# Nanobody substitutions against an almond lipid-transfer protein

The target is non-specific lipid-transfer protein 3 from Prunus dulcis.

Target sequence: KAMAAVSCGQVVNNLTPCINYVANGGALNPSCCTGVRSLYSLAQTTADRQSICNCLKQAVNGIPYTNANAGLAAGLPGKCGVNIPYKISPSTDCKSIK

Starting nanobody binder, numbered sequentially along the chain: QVQLVETGGGLVQPGGSLRLSCTASGFTFSDHLFYWVRQAPGKGLEWLSGIGVDPDITSYARSVKGRFTISRDNAKNTLYLQMNSLQPDDTAVYFCVKISVDPETDDISHYWGQGTQVTVSS

The predicted pose of the binder on its target:
Amino acid sequence: KAMAAVSCGQVVNNLTPCINYVANGGALNPSCCTGVRSLYSLAQTTADRQSICNCLKQAVNGIPYTNANAGLAAGLPGKCGVNIPYKISPSTDCKSIK
Amino acid sequence: QVQLVETGGGLVQPGGSLRLSCTASGFTFSDHLFYWVRQAPGKGLEWLSGIGVDPDITSYARSVKGRFTISRDNAKNTLYLQMNSLQPDDTAVYFCVKISVDPETDDISHYWGQGTQVTVSS
Repeated sequence: KAMAAVSCGQVVNNLTPCINYVANGGALNPSCCTGVRSLYSLAQTTADRQSICNCLKQAVNGIPYTNANAGLAAGLPGKCGVNIPYKISPSTDCKSIK
Repeated sequence: QVQLVETGGGLVQPGGSLRLSCTASGFTFSDHLFYWVRQAPGKGLEWLSGIGVDPDITSYARSVKGRFTISRDNAKNTLYLQMNSLQPDDTAVYFCVKISVDPETDDISHYWGQGTQVTVSS
């Protein structure tokens, strides 16, 4: 079994600047995209990507839920120029990610 | 035991200011990030502002940017929200929220204070 090198502490620390965008929409903080790109670069194995996915699922559960922000987390990687093969949502099947 | 206690709410006239405090205990305050959330009567929760482990890393909702300032005093285990130019629409219960990551399980938890009422009224 490969051990993930990326922890939820790293995920949360890198994505702190993104919280406003995901929670309320509006302009995307450039520091948010810096964090997104940093996590993308750290995710070198399948285990890394699955670990980040699980952390993201837990993090979005803690954000106050509104109709306006339902899709914002899902679109965030693309807005930061990062391609990931899954949607960021509470229902994402992180085990299926390669 | 994690405890978050909000204080500083109250009645204020439009245009006024208040400073909310969130005093924390039961964990190493400086290792965690925090945010403020409010709930206006009859409305859902609204995220307002967040602050990272690095106090210079802050983020604000558009509705409060320029009027509210989040800060932290790690020596006093206290999170602050300075609220200026308050309007009736700012009337709400305000909560501080701690985001915790368990280093053994890697689980993320969110801990909420009980809230403090802010009422902006003539």

All structures and binding changes here are computed predictions rather than measurements.

## Mutant 1

What would you expect Leu33Val, in the binder's CDR1, to do to binding?

Prediction: Probably strengthen it.

Leucine rests against the target's Thr16. The shorter valine meets both Thr16 and Val12, and binder Ile99 also reaches Val12, although binder His110 loses target Ala59. Less bulk may let this target helix settle closer. This mutant becomes the current lead.

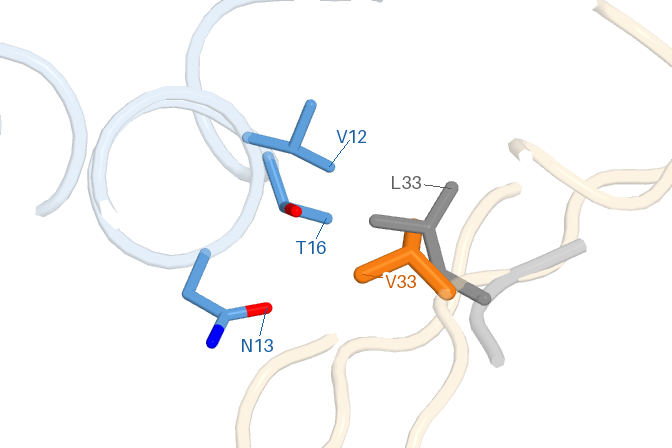
Leu33Val beside target Val12, Asn13 and Thr16, with the old side chain gray, the new one orange and target residues blue. Only one of the repeated predictions is pictured each time, with dashes for its possible hydrogen bonds; a bond that most other predictions lack is treated as absent in the text.

## Mutant 2

What verdict would you give Val33His?

Prediction: Unfavourable; binding goes down.

Histidine keeps valine's partners and adds hydrogen bonds to target Asn13 and Thr16. Elsewhere, binder Trp47 and Tyr60 lose contacts with target Asn20, and binder Ile108 loses target Val12. The larger ring seems to gain local bonds at the expense of the wider fit.

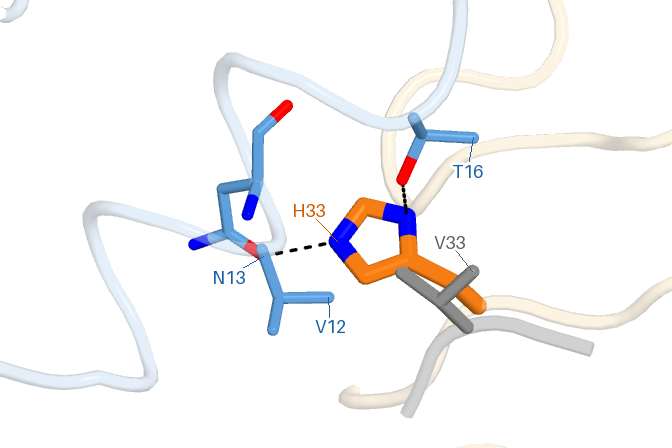
Val33His beside target Val12, Asn13 and Thr16.

## Mutant 3

Does Ile108Leu, in CDR3, give tighter, looser or the same binding?

Prediction: Looser.

Isoleucine nestles among the target's Cys8, Val12, Cys55, Gln58 and Ala59. Leucine keeps the backbone hydrogen bond to Gln58 but loses Val12 and Cys55. Both side chains are hydrophobic and equal in size, so branching probably decides the fit between these helices.

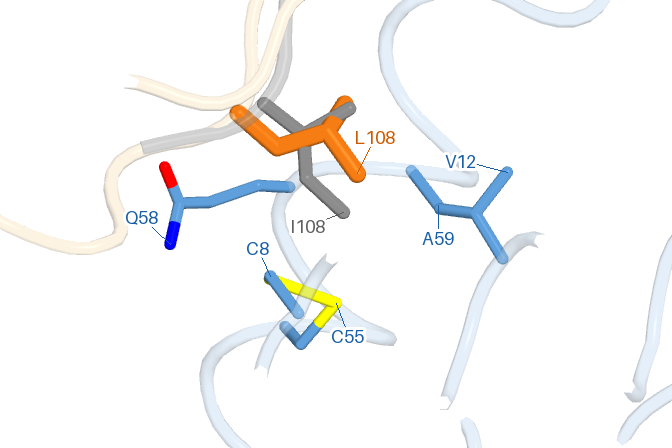
Ile108Leu among target Cys8, Val12, Cys55, Gln58 and Ala59.

## Mutant 4

Where does Val33Leu + Asp107Glu stand relative to the current lead?

Prediction: Far behind it.

In the lead, binder Val33 meets target Val12 and Thr16, while Asp107 in CDR3 only grazes target Gln58. With both side chains lengthened, no reliable bound arrangement emerges, so contacts cannot explain the loss or divide the blame.

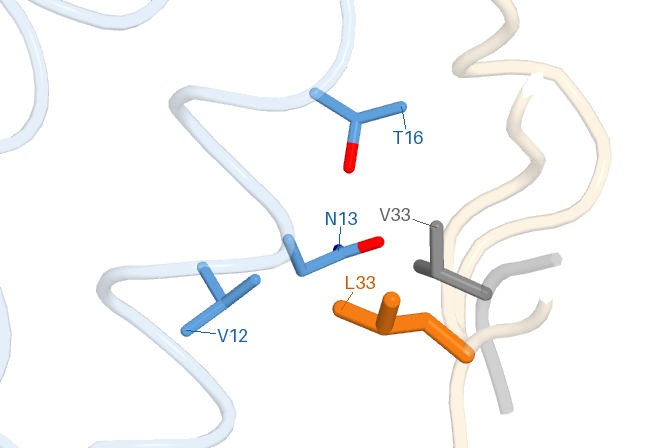
Val33Leu beside target Val12, Asn13 and Thr16.

## Mutant 5

How would you expect Asp107Arg to affect binding, if at all?

Prediction: Probably weaken it.

The charge reverses, yet arginine, like aspartate, only brushes target Gln58. The binder's framework even gains contacts with target Asn20, Asn24 and Pro64. The contacts do not account for this decline.

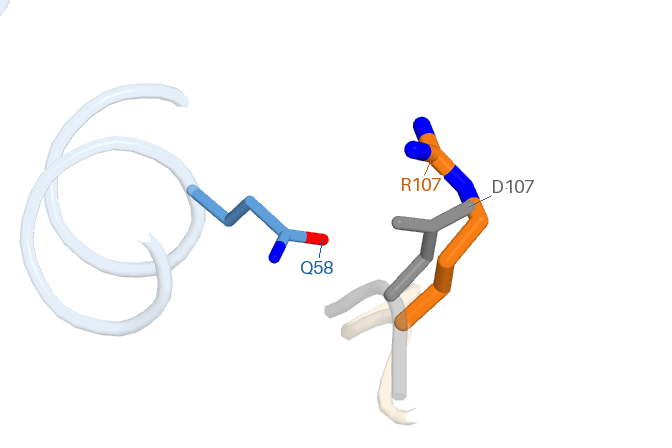
Asp107Arg beside target Gln58.

## Mutant 6

How would you judge Ile99Gly + His110Tyr, both in CDR3?

Prediction: Neutral; binding is about flat.

Glycine gives up isoleucine's hydrophobic contact with target Val12. Tyrosine stays against target Gly62, as histidine does, and adds a hydrogen bond to the backbone of target Ala59. A loss and a gain may cancel, though neither is tested alone. The current lead is unchanged.

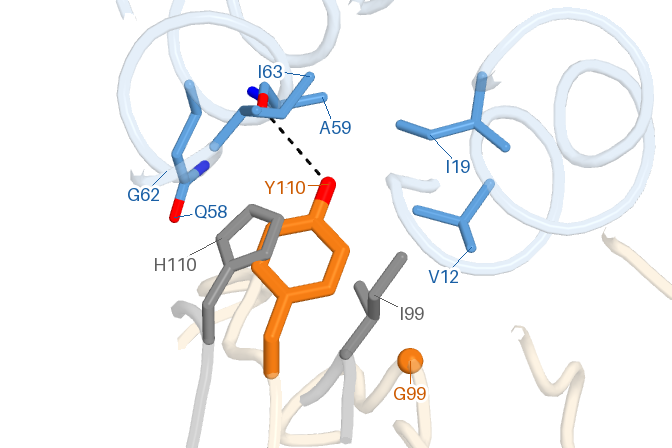
Ile99Gly + His110Tyr with target Val12, Ile19, Gln58, Ala59, Gly62 and Ile63.

## Mutant 7

Give a verdict on Val101Met, in CDR3: tighter, looser or the same?

Prediction: Much looser.

Valine lies against target Cys8 and Gly9, where glycine's lack of a side chain allows a close approach to the helix. The methionine mutant cannot be placed on the target with confidence. Its longer side chain may simply lack room.

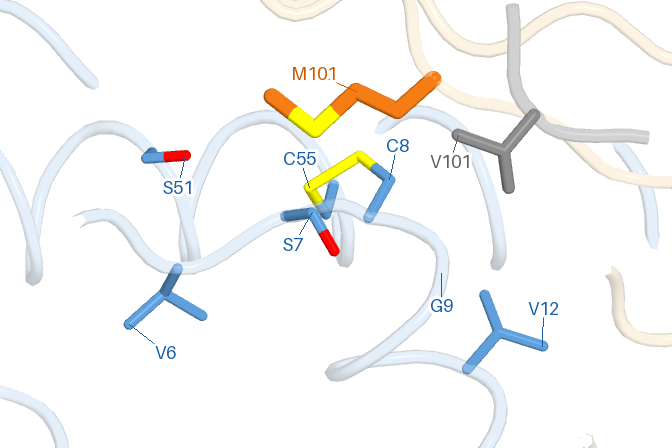
Val101Met near target Ser7, Cys8, Gly9, Val12 and Cys55.

## Mutant 8

Where would you place Tyr35Val, in CDR1, against the current lead?

Prediction: Behind it.

Tyrosine lightly touches target Gly62 and Pro64, whereas valine only skims target Ile19. Binder Trp47 rearranges its contacts, and binder Tyr60 loses its backbone hydrogen bond to target Asn20. The aromatic ring may help position the neighbouring framework despite its light direct contact.

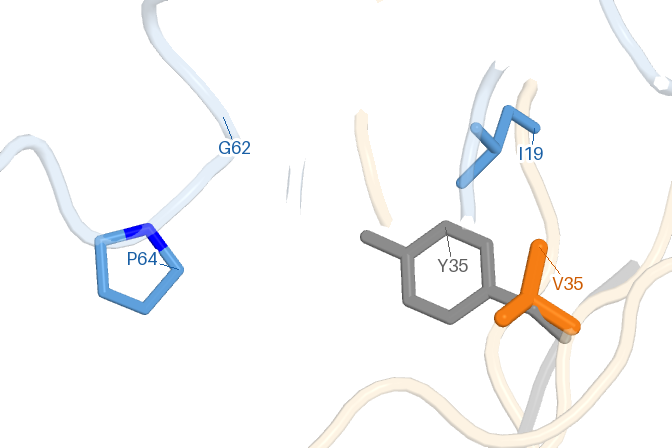
Tyr35Val with target Ile19, Gly62 and Pro64.

## Mutant 9

What do you expect Val53Pro + His110Tyr to do to binding?

Prediction: Probably weaken it.

Proline in CDR2 makes fuller contact with target Asn13 than valine does, and tyrosine again bonds to the backbone of target Ala59. However, binder Val33, Trp47 and Tyr60 lose contacts with target Thr16, Ala23 and Asn20, respectively. Proline's rigidity may shift the binder, but its effect is not isolated.

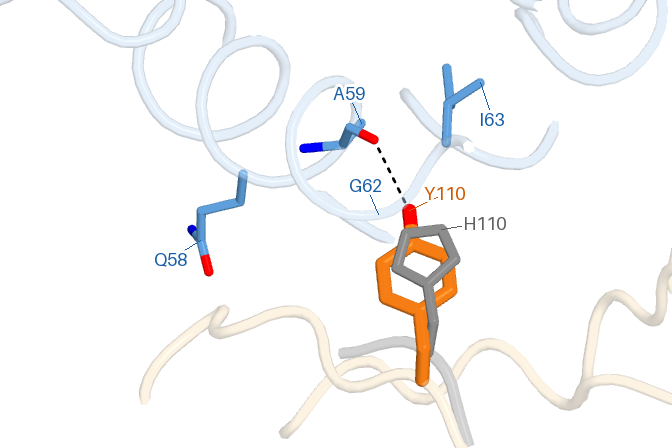
His110Tyr beside target Gln58, Ala59, Gly62 and Ile63.

## Mutant 10

What is your verdict on Ser59Lys, in CDR2?

Prediction: Strongly unfavourable; binding falls sharply.

Serine sits at the fringe of target Pro17, Asn20 and Asn29. Lysine yields no trustworthy complex to inspect. A long, charged side chain is plausibly hard to accommodate where a small polar one fits.

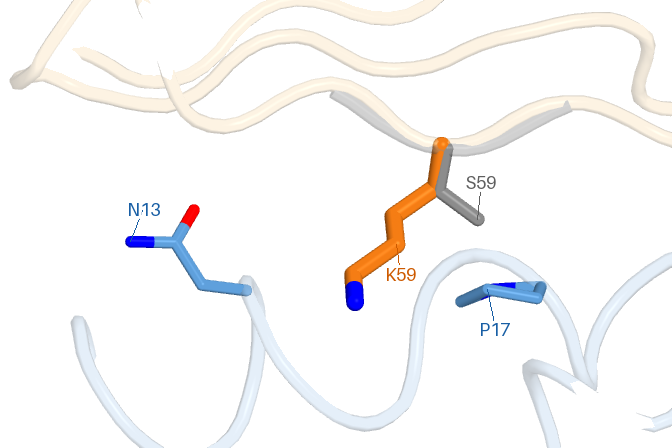
Ser59Lys near target Asn13 and Pro17, with the old binder laid onto the new pose.

## Mutant 11

Is binding tighter, looser or the same with Ile51Gln + His110Tyr?

Prediction: Tighter.

Ile51 in CDR2 hardly reaches target Thr16, and glutamine has no consistent target partner. Tyrosine keeps the contact with target Gly62 and bonds to the backbone of target Ala59, presumably through its hydroxyl. Binder Trp47 also gains target Pro64. The same tyrosine bond appears in mutants 6 and 9 without a net gain, so it cannot take sole credit. Both substitutions carry forward, joining Val33 in the current lead.

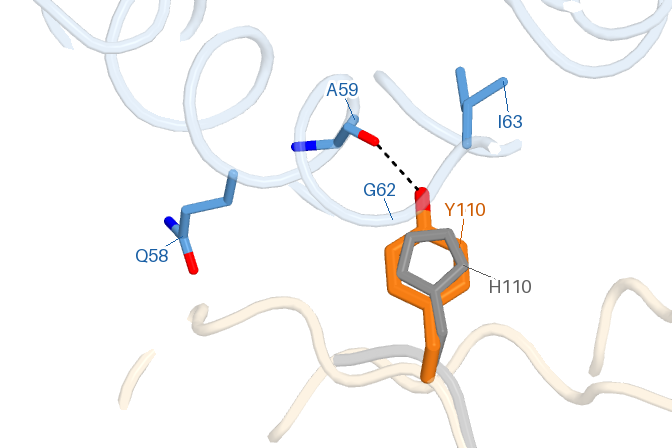
His110Tyr beside target Gln58, Ala59, Gly62 and Ile63.

## Mutant 12

How does Val101Arg + Tyr110Asp compare with the current lead?

Prediction: Far behind it.

In the lead, valine covers target Cys8 and Gly9, while tyrosine engages target Ala59 and Gly62. The mutant has no dependable binding geometry. Burying charges against these uncharged patches is probably costly, though either substitution could be responsible.

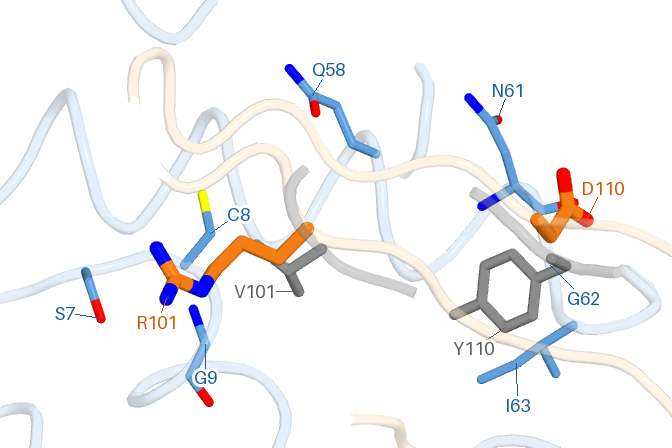
Val101Arg + Tyr110Asp near target Cys8, Gly9, Gln58, Asn61 and Gly62.

## Mutant 13

What would Val33Leu alone do to binding in the current lead?

Prediction: Probably weaken it greatly.

Leucine still meets target Val12 and Thr16. Although some contacts form elsewhere, binder Tyr35 loses its hydrogen bond to the backbone of target Gly62, and binder Leu45 and Trp47 both lose target Pro64. As with histidine, extra bulk here appears to disturb other parts of the interface.

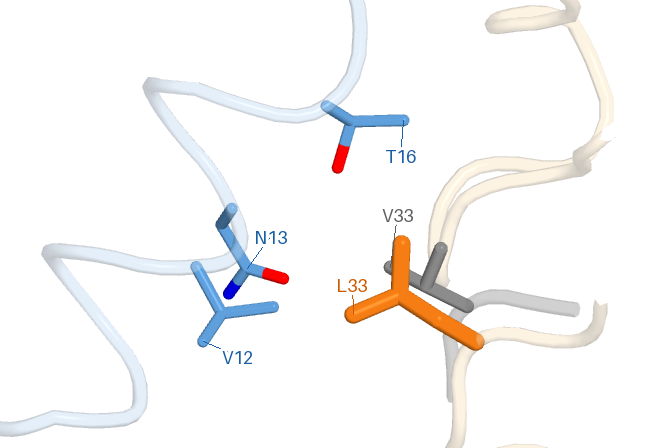
Val33Leu beside target Val12, Asn13 and Thr16.

## Mutant 14

What verdict would you give Val33Ala?

Prediction: Mildly favourable; binding goes up slightly.

Alanine retains only a faint touch on target Val12 and Thr16. Binder Tyr35, however, now lies against target Thr16 and Ile19, and switches its hydrogen bond from the backbone of target Gly62 to that of Thr16. A small residue may leave this neighbour room to engage the helix. Ala33 enters the current lead.

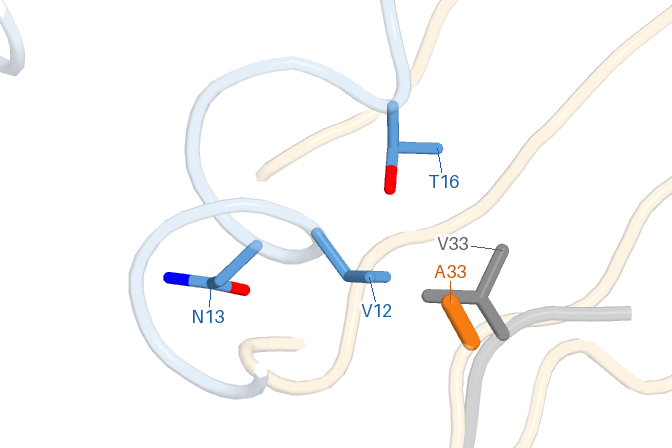
Val33Ala beside target Val12, Asn13 and Thr16.

## Mutant 15

Tighter, looser or the same: what does Gly52Gln, in CDR2, give?

Prediction: Looser.

Glycine skirts target Asn13 and Thr16. Glutamine bonds to the backbone of Asn13, but binder Val53 loses its own backbone bond to that residue, and binder Tyr35 shifts its contacts along the helix. The added side chain may crowd a loop that already sits close.

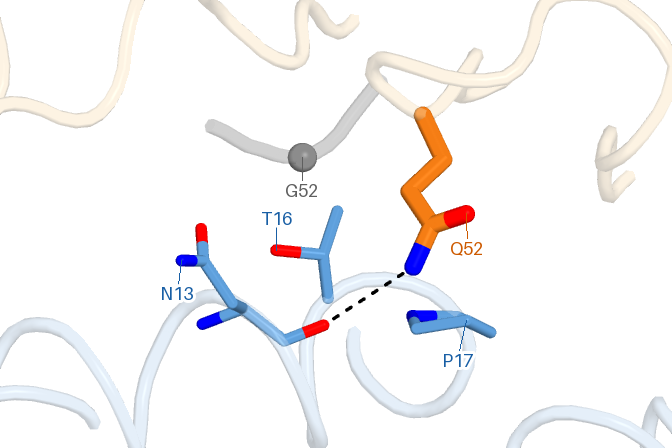
Gly52Gln beside target Asn13, Thr16 and Pro17.

## Mutant 16

Where does Ile99Met stand relative to the current lead?

Prediction: Behind it.

Methionine keeps isoleucine's contact with target Val12 and extends to target Ala59. Meanwhile, binder Tyr35 loses its hydrogen bonds to the target backbone at Thr16 and Asn20. New framework bonds to Asn20 apparently fail to compensate.

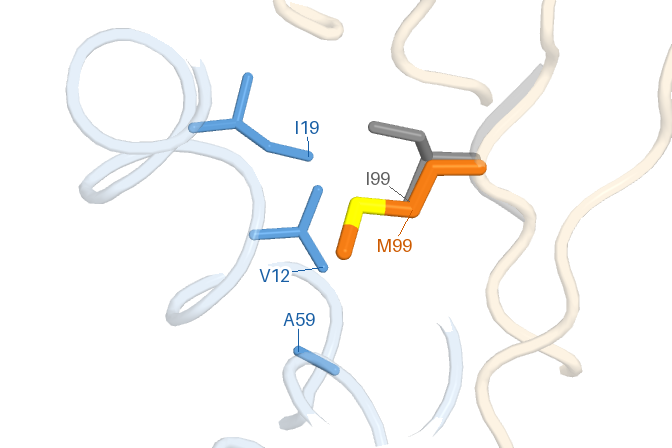
Ile99Met with target Val12, Ile19 and Ala59.

## Mutant 17

What, if anything, would you expect Asp107Gln to do to binding?

Prediction: Probably next to nothing.

Both side chains make only glancing contact with target Gln58. Binder Asp106 gains a backbone hydrogen bond to Gln58, while binder Tyr60 and Tyr110 lose contacts with target Asn20 and Ala59, respectively. The negative charge seems dispensable, even though arginine fares worse here. The current lead keeps aspartate.

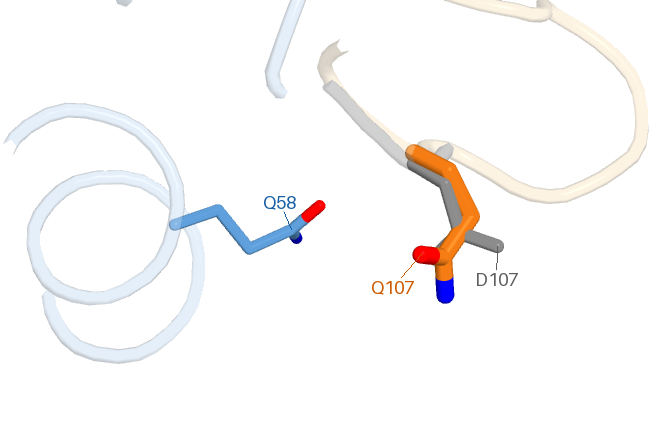
Asp107Gln beside target Gln58.

## What the target wants from a binder

The best design is mutant 14, carrying Leu33Ala + Ile51Gln + His110Tyr. It is predicted to bind far better than the starting design, with moderate confidence in its modelled interface.

Final sequence: QVQLVETGGGLVQPGGSLRLSCTASGFTFSDHAFYWVRQAPGKGLEWLSGQGVDPDITSYARSVKGRFTISRDNAKNTLYLQMNSLQPDDTAVYFCVKISVDPETDDISYYWGQGTQVTVSS

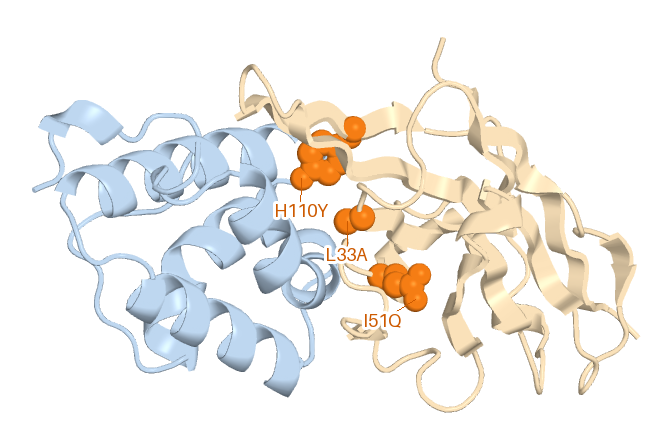
The final complex, with the target pale blue, the binder pale orange and side chains that differ from the start as orange spheres.

In CDR3, the predictions favour branched hydrophobic side chains: Ile99 against target Val12, Val101 against target Cys8, Gly9 and Val12, and Ile108 between the helices bearing target Cys8 and Cys55. Binder Asp106 and Tyr110 add hydrogen bonds to the target backbone at Cys8 and Ala59, though the tyrosine accompanies a gain only when paired with binder Gln51.

Along the target stretch from Asn13 to Asn24, they favour the binder's aromatic Tyr35, with small residues at binder positions 33, 52 and 59. The framework also contributes, although it is never varied: Trp47 covers target Ile19, Asn20 and Ala23, Tyr60 bonds through its backbone to target Asn20, and Leu45 meets target Pro64.

The predictions disfavour bulk at binder positions 33 and 52, methionine at 99 or 101, leucine at 108, and long, positively charged side chains at 59 or 107. They also caution against trusting a new local contact when it displaces established ones elsewhere.